Q: Which surface does the binder cover on this type III secretion system chaperone from Aeromonas? The design is a 65-residue minibinder.

Target: MDLNSRLTRLASQLDANQLNQLSADEWLLLTEDELALQLTRTGTSTSTSTSTSTSTSMVLACCPDDLELDTRWMPLLLSYNGLLTTTGGVVMGLTSNQRLLMQLPVTIADDEALASVTHNFLQLVREWQQRLMQPCQTATPARHSMTMISAIKG

Starting binder: IHFAPDMTDLAKKLLLKFEKAYEEEYGGDPDVSFGYKYDAKRDILTVMRFYKDGTVNSLNIYLNN

Structure prediction before any mutation:
Amino acid sequence: MDLNSRLTRLASQLDANQLNQLSADEWLLLTEDELALQLTRTGTSTSTSTSTSTSTSMVLACCPDDLELDTRWMPLLLSYNGLLTTTGGVVMGLTSNQRLLMQLPVTIADDEALASVTHNFLQLVREWQQRLMQPCQTATPARHSMTMISAIKG
Amino acid sequence: IHFAPDMTDLAKKLLLKFEKAYEEEYGGDPDVSFGYKYDAKRDILTVMRFYKDGTVNSLNIYLNN
């Protein structure tokens, strides 16, 4: 099954309003609650021998909202990107309009994994959408949130 | 702060904005420093926070987005 067919199935599983291909390697999926999920193919790997095993590298990207991010969030975002266990591989960035951009690089072997990863990513995006509606907590930034890491692991 | 070659006006503006925000938050802390890099080919500005122990945290700003 080619990638377009896989992404069409994903859009159906997510009850998406739209799936548009923007270029050879870029798709836009519009969720029912109006999140714009961008999916970008970054690579394809095929096992050599007689295998039909193909893995596709993609980046999932979404902005939780359209608002310019208050720069007081910068210390938290810098610390967030330094965490390994609590992000699940999600990397925080900004668009040119200073909107929060959440990205998840993934390697996808099958449709079930794609659906699960995408669902979990969108849930995290929705959580950040809610956090951004609240005032930014002024904090003396933890160097890389060591206390939070210890509490989670401990 | 010295701008890298080939920085666009937008990249320069955002770098100065984030450097100012950094100074307001961490100004005078001897254990923390601010840095950046700019990838002109991809039009990505990366702002960075360096600690004395070698820890580096970074945040990408995608200027073509």
């Amino acid at each position: 099954m080619d990638l377009n067919s896989r992404l069409t199935r994903l859009a159906s599983q997510l009850d998406a309003n739209q799936l548009n291909q923007l270029s050879a390697d870029e798709w836009l999926l519009l969720t029912e609650d109006e999140l714009a999920l961008q999916l970008t193919r970054t690579g394809t790997s095929t096992s050599t021998s007689t295998s039909t095993s193909t893995s596709t590298s993609m980046v999932l990207a979404c902005c939780p909202d359209d608002l310019e991010l208050d720069t007081r969030w910068m210390p938290l975002l810098l610390s967030y990107n330094g965490l390994l266990t609590t992000t699940g591989g999600v990397v925080m960035g900004l668009t040119s309009n200073q909107r929060l951009l959440m990205q998840l690089p993934v390697t996808i072997a099958d449709d079930e994994a794609l659906a699960s990863v995408t669902h979990n990513f969108l849930q995290l995006v929705r959580e950040w959408q809610q956090r951004l509606m609240q005032p930014c907590q002024t904090a003396t930034p933890a160097r890389h949130s060591m206390t939070m890491i210890s509490a989670i692991k401990g | 702060i010295h701008f890298a070659p080939d920085m666009t006006d937008l990249a320069k503006k955002l770098l100065l904005k984030f450097e100012k925000a950094y100074e307001e938050e961490y100004g005078g802390d001897p254990d923390v420093s601010f840095g950046y890099k700019y990838d002109a080919k991809r039009d990505i500005l990366t702002v960075m926070r360096f600690y004395k122990d070698g820890t580096v945290n970074s945040l990408n700003i995608y200027l073509n987005n």

A: It covers a helical stretch of the target from Thr71 to Gly82, the neighboring strands around Leu94, and loop residues including Arg143. The binder lays a helix and part of its sheet on this surface, pairing one strand with the target's backbone. All structures and effects here are computed, and none has been confirmed by experiment. Each variant is compared with the parent, the best design up to that point.

Q: Binder Asn60, in the pairing strand, makes backbone hydrogen bonds with target Leu94. What does Asn60 to Tyr do?

A: The swap is predicted to stabilize the complex, and this variant becomes the parent. Tyr60 keeps the pairing and adds contact with target Val91, although binder Leu59 loses touch with target Gly93 and Leu94. The ring probably covers nonpolar surface that asparagine leaves exposed.

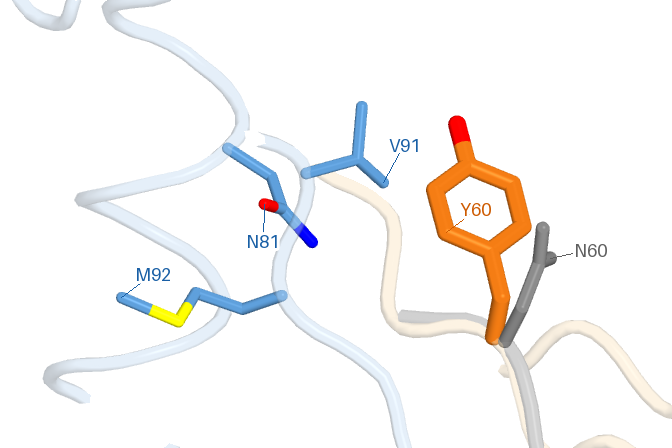
Asn60 to Tyr near target Asn81, Val91 and Met92, with the old side chain gray, the new one orange and target residues blue. In every panel, a dashed line is a polar contact in that particular model; the text follows the consensus of the predictions, so the two can differ.

Q: Phe18, on the binder's helix, rests against target Thr71, Met74 and Leu94. How does Phe18 to Tyr fare?

A: It is expected to reduce affinity sharply. The variant cannot be placed reliably, so its contacts are unknown. The added hydroxyl may be costly to bury in this largely nonpolar patch.

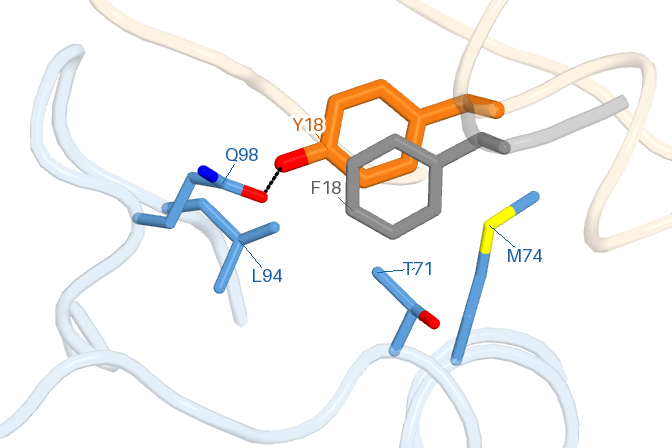
Phe18 to Tyr, with target Thr71, Met74, Leu94 and Gln98.

Q: Asp29 sits in a binder loop without lasting contact with the target. What about Asp29 to Glu?

A: That is predicted to diminish binding. Glu29 finds no regular partner either, so the contacts do not explain the loss.

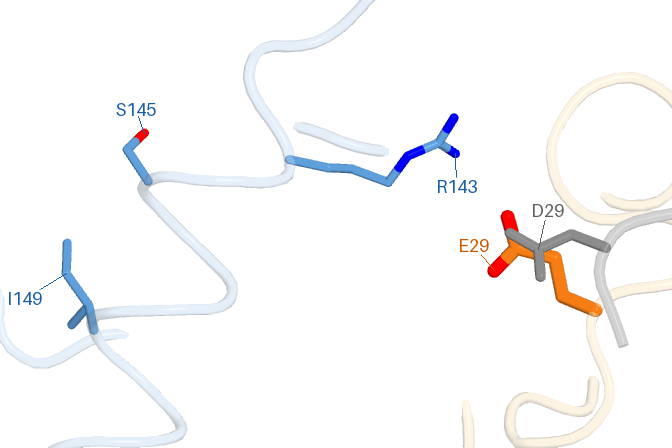
Asp29 to Glu, with target Arg143, Ser145 and Ile149.

Q: In the binder's helix, Ala21 touches target Thr71. What happens with Ala21 to Pro?

A: The swap is predicted to destabilize the complex severely, and no dependable binding arrangement emerges. Proline lacks the amide hydrogen that a helix needs, so it probably distorts the segment carrying binder Lys17 and Phe18.

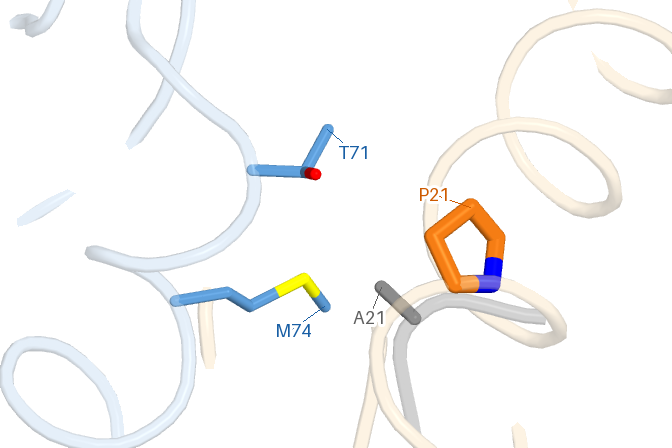
Ala21 to Pro, with target Thr71 and Met74.

Q: Ile1, at the binder's N-terminus, has no consistent contact with the target. And Ile1 to Met?

A: Affinity is expected to fall. Methionine also stays off the interface, which leaves the cause unclear.

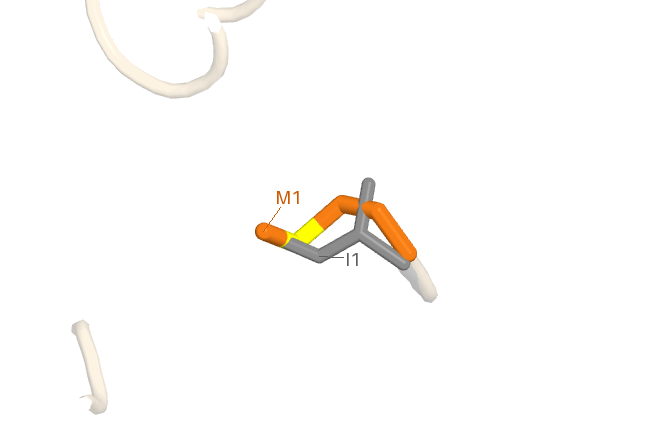
Ile1 to Met, with no target residue near enough to show.

Q: Arg49, in a binder strand, lies against target Leu78 and hydrogen bonds to Ser79 and the backbone of Pro75. What does Arg49 to Lys change?

A: Predicted binding is essentially unchanged, and the parent stays. Lys49 keeps the Leu78 contact without those hydrogen bonds, while binder Phe18 picks up target Gln98. The nonpolar stretch of the side chain may matter more than its tip.

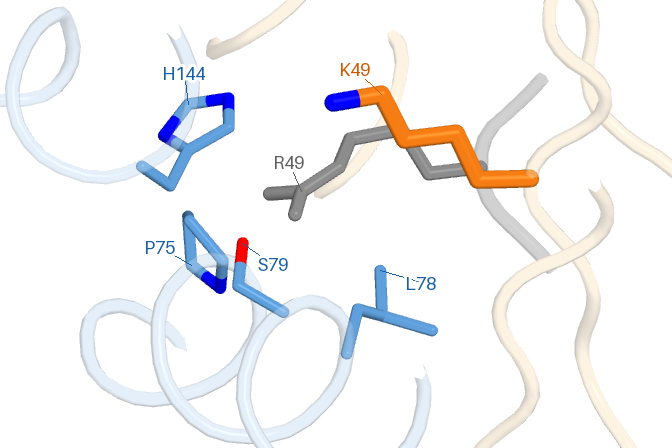
Arg49 to Lys, with target Pro75, Leu78, Ser79 and His144.

Q: Binder Asn57, in the pairing strand, also touches target Leu78. How about Asn57 to Gln?

A: This variant is predicted to destabilize the complex. Gln57 still meets Leu78, so no lost contact accounts for it. The longer side chain may simply fit less well.

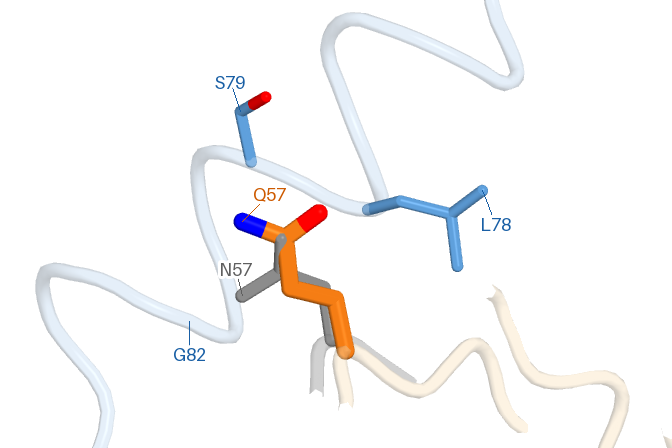
Asn57 to Gln, with target Leu78, Ser79 and Gly82.

Q: Asp31 is a binder loop residue with no persistent partner on the target. What comes of Asp31 to Val?

A: It is predicted to diminish binding greatly, and the binder's placement becomes uncertain. Contacts offer no explanation, though aspartate often helps shape loops in ways that valine cannot.

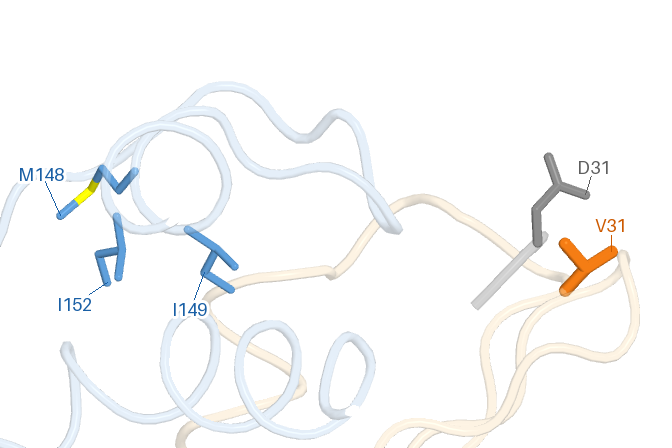
Asp31 to Val, with target Met148, Ile149 and Ile152.

Q: Glu25, on the binder's helix, leans on target Pro75. What is the effect of Glu25 to Ala?

A: Expected affinity holds about level, and the swap is not kept. Ala25 only grazes Pro75, suggesting that the glutamate's contact contributes little.

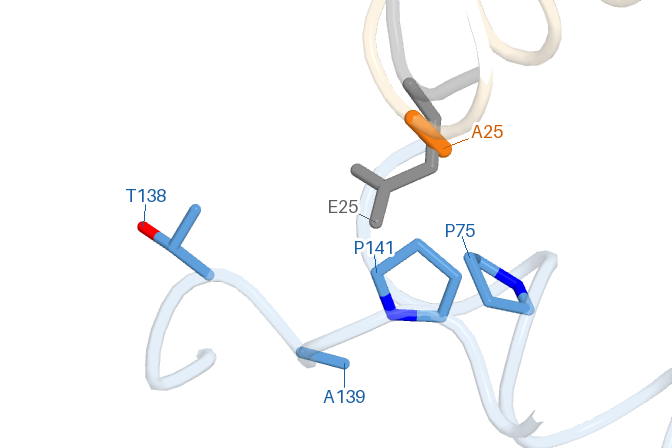
Glu25 to Ala, with target Pro75, Thr138, Ala139 and Pro141.

Q: Met48, in a binder strand, does not regularly touch the target. What does Met48 to Glu give?

A: It is expected to enhance affinity, so it joins Tyr60 in the parent. Glu48 stays clear of the target too, but the starting design's salt bridge between binder Asp53 and target Arg143 reappears. Any benefit is probably indirect, perhaps through how the binder's sheet sits.

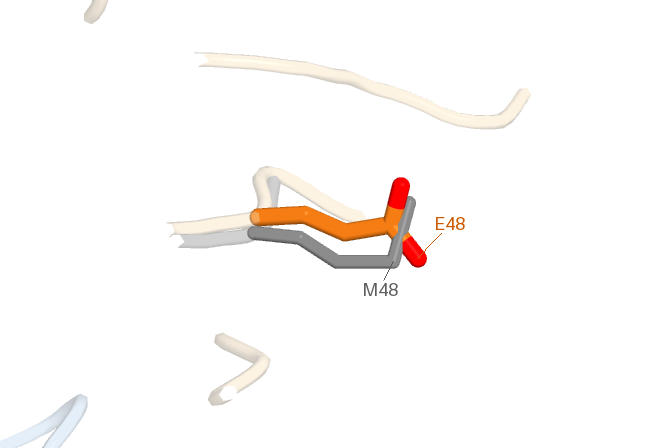
Met48 to Glu, with no target residue within drawing range.

Q: In this parent, binder Phe18 still contacts target Thr71, Met74 and Leu94. How does Phe18 to Tyr behave here?

A: Binding is again predicted to diminish, though less steeply. Tyr18 retains those contacts and hydrogen bonds to target Gln98. That bond apparently fails to repay the cost of bringing a polar group into the patch.

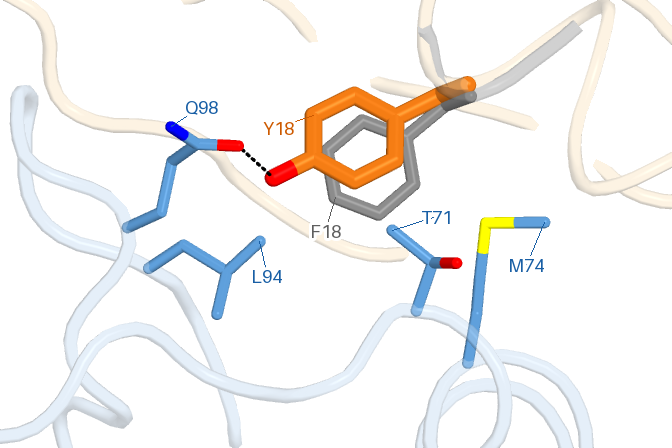
Phe18 to Tyr in the Glu48 parent, with target Thr71, Met74, Leu94 and Gln98.

Q: Binder Arg49 still has its Leu78 contact and its hydrogen bonds to target Pro75 and Ser79. What about Arg49 to Tyr?

A: The complex is predicted to be about as stable, so arginine stays. Tyr49 keeps only the Leu78 contact, while binder Leu59 gains contact with target Met74, Gly93 and Leu94. As with lysine, covering Leu78 seems sufficient, though the gains elsewhere may offset the lost bonds.

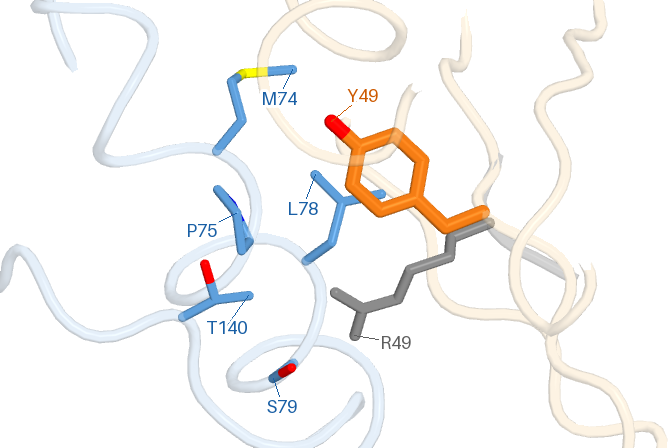
Arg49 to Tyr, with target Met74, Pro75, Leu78, Ser79 and Thr140.

Q: Given binder Phe18's seat on target Thr71, Met74 and Leu94, what does Phe18 to Asn do?

A: A large reduction in affinity is expected. Asn18 touches Met74 and hydrogen bonds to Gln98, but gives up Thr71 and Leu94. The binder shifts: its Leu59 reaches target Met74, its Lys17 loses target Gln98, and its Arg49 loses the bond to target Pro75. A nonpolar ring probably anchors the helix here.

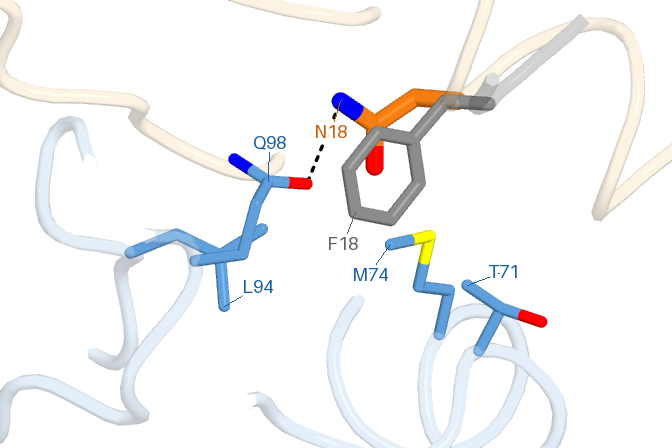
Phe18 to Asn, with target Thr71, Met74, Leu94 and Gln98.

Q: Asp53, in a binder loop, forms a salt bridge with target Arg143. How does Asp53 to Glu compare?

A: There is no appreciable change in predicted binding, and the parent stands. Glu53 loses the bridge and merely brushes target His144, so that bridge looks dispensable in this parent.

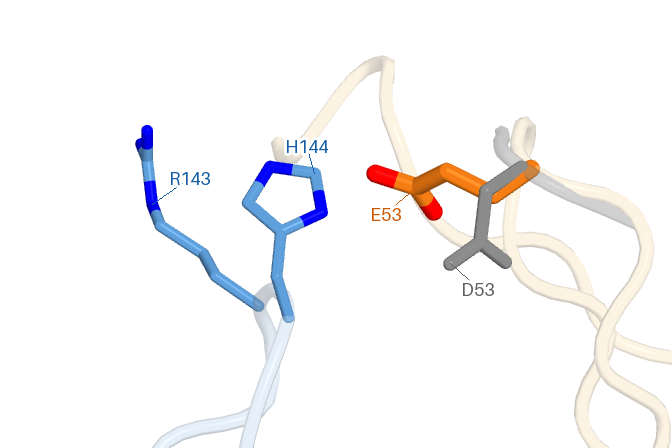
Asp53 to Glu, with target Arg143 and His144.

Q: Thr55, in the binder's pairing strand, touches target Arg143 and hydrogen bonds to it in this parent. What follows from Thr55 to Glu?

A: The swap is predicted to boost binding and is carried forward. Glu55 stays against Arg143, forms a salt bridge with it and hydrogen bonds to target His144. Its greater reach and negative charge probably suit this basic loop.

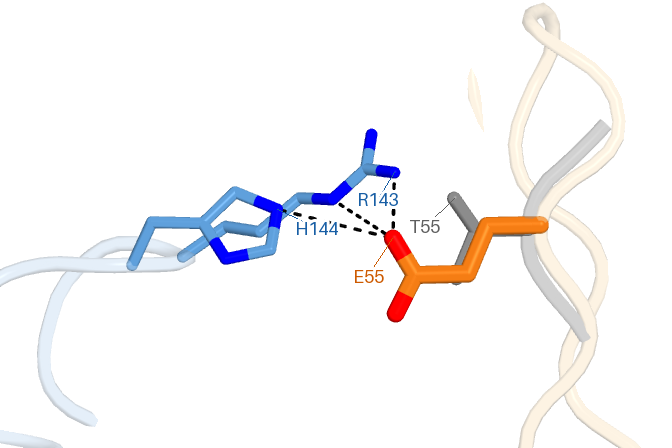
Thr55 to Glu, with target Arg143 and His144.

Q: Binder Tyr60 lies against target Val91 and pairs with the backbone of Leu94. What happens with Tyr60 to Val?

A: The complex is predicted to be strongly destabilized. The pairing survives and binder Leu59 regains target Leu94, but the Val91 contact disappears, as does binder Glu55's bond to target His144. Valine suits strands, yet like asparagine it seems too short to reach Val91.

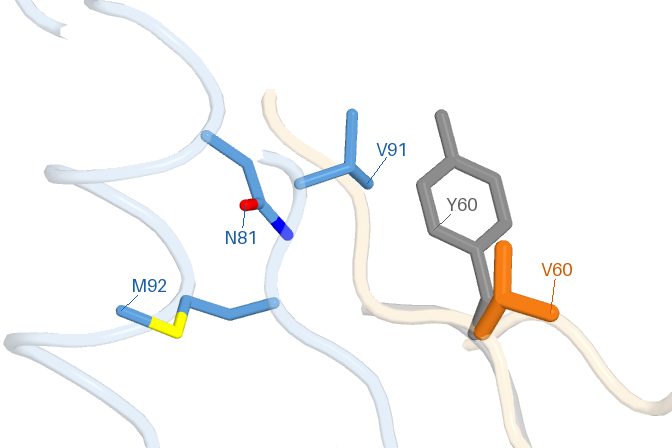
Tyr60 to Val, with target Asn81, Val91 and Met92.

Q: Binder Asn57 remains against target Leu78. And Asn57 to Val?

A: Affinity is expected to drop steeply. Val57 touches Leu78 and Gly82, binder Asp53 and Glu55 gain salt bridges to target Lys153, and binder Leu63 meets target Ser96, while Glu55 loses target His144. These mostly added contacts do not explain the drop. With glutamine also disfavored, the site may need asparagine's particular size and shape.

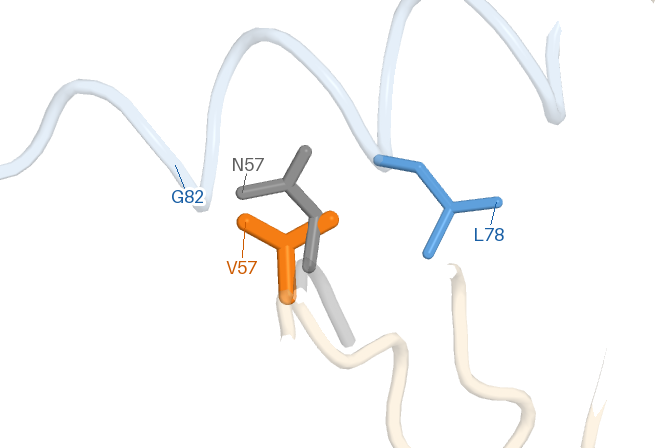
Asn57 to Val, with target Leu78 and Gly82.

Q: Leu59, in the binder's pairing strand, nestles among target Leu77, Leu78 and Met92. What does Leu59 to Gln do?

A: It is predicted to diminish binding drastically, leaving no trustworthy model of the complex. A polar amide among these hydrophobic side chains would probably shed water without finding hydrogen bond partners.

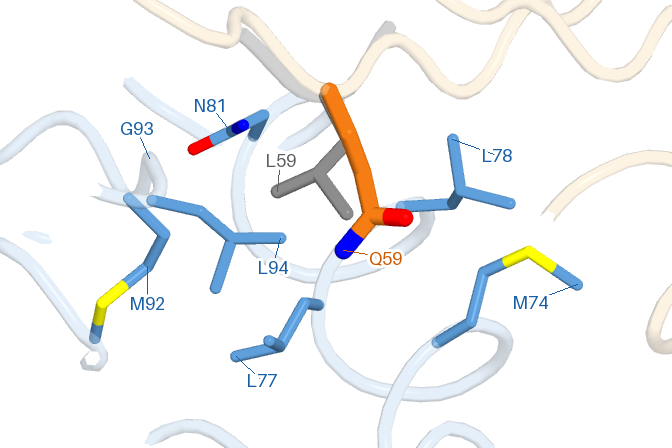
Leu59 to Gln laid onto the parent's pose, with target Met74, Leu77, Leu78, Asn81, Met92, Gly93 and Leu94.

Q: Which design comes out best overall?

A: The one combining Asn60 to Tyr, Met48 to Glu and Thr55 to Glu. It is expected to enhance affinity greatly over the start, and its interface is modelled with confidence.

Final binder: IHFAPDMTDLAKKLLLKFEKAYEEEYGGDPDVSFGYKYDAKRDILTVERFYKDGEVNSLYIYLNN

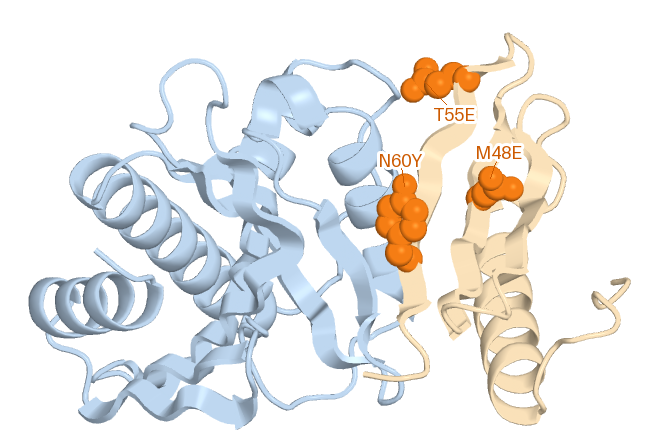
The whole final complex, with the target pale blue, the binder pale orange and side chains that differ from the start as orange spheres.

Q: What does this target want from a binder?

A: The predictions favor a hydrophobic center beside a paired strand. That means phenylalanine at binder position 18 against target Thr71, Met74 and Leu94, leucine at 59 against target Leu77, Leu78 and Met92, and a large side chain such as tyrosine at 60 to reach target Val91. Binder Tyr60 and Tyr62 hold the backbone pairing with target Leu94 and Ser96.

At the rim, they favor glutamate at binder position 55 for target Arg143 and His144, and asparagine at 57 beside target Leu78. Away from direct contact, glutamate is preferred at 48, and Ile1, Asp29 and Asp31 fare better than their replacements. Positions 25, 49 and 53 tolerate the swaps tried.

The changes to avoid, on these predictions, are polar groups at binder positions 18 and 59, proline within the helix, a short side chain at 60, and valine at 31 or 57, even when a swap adds contacts.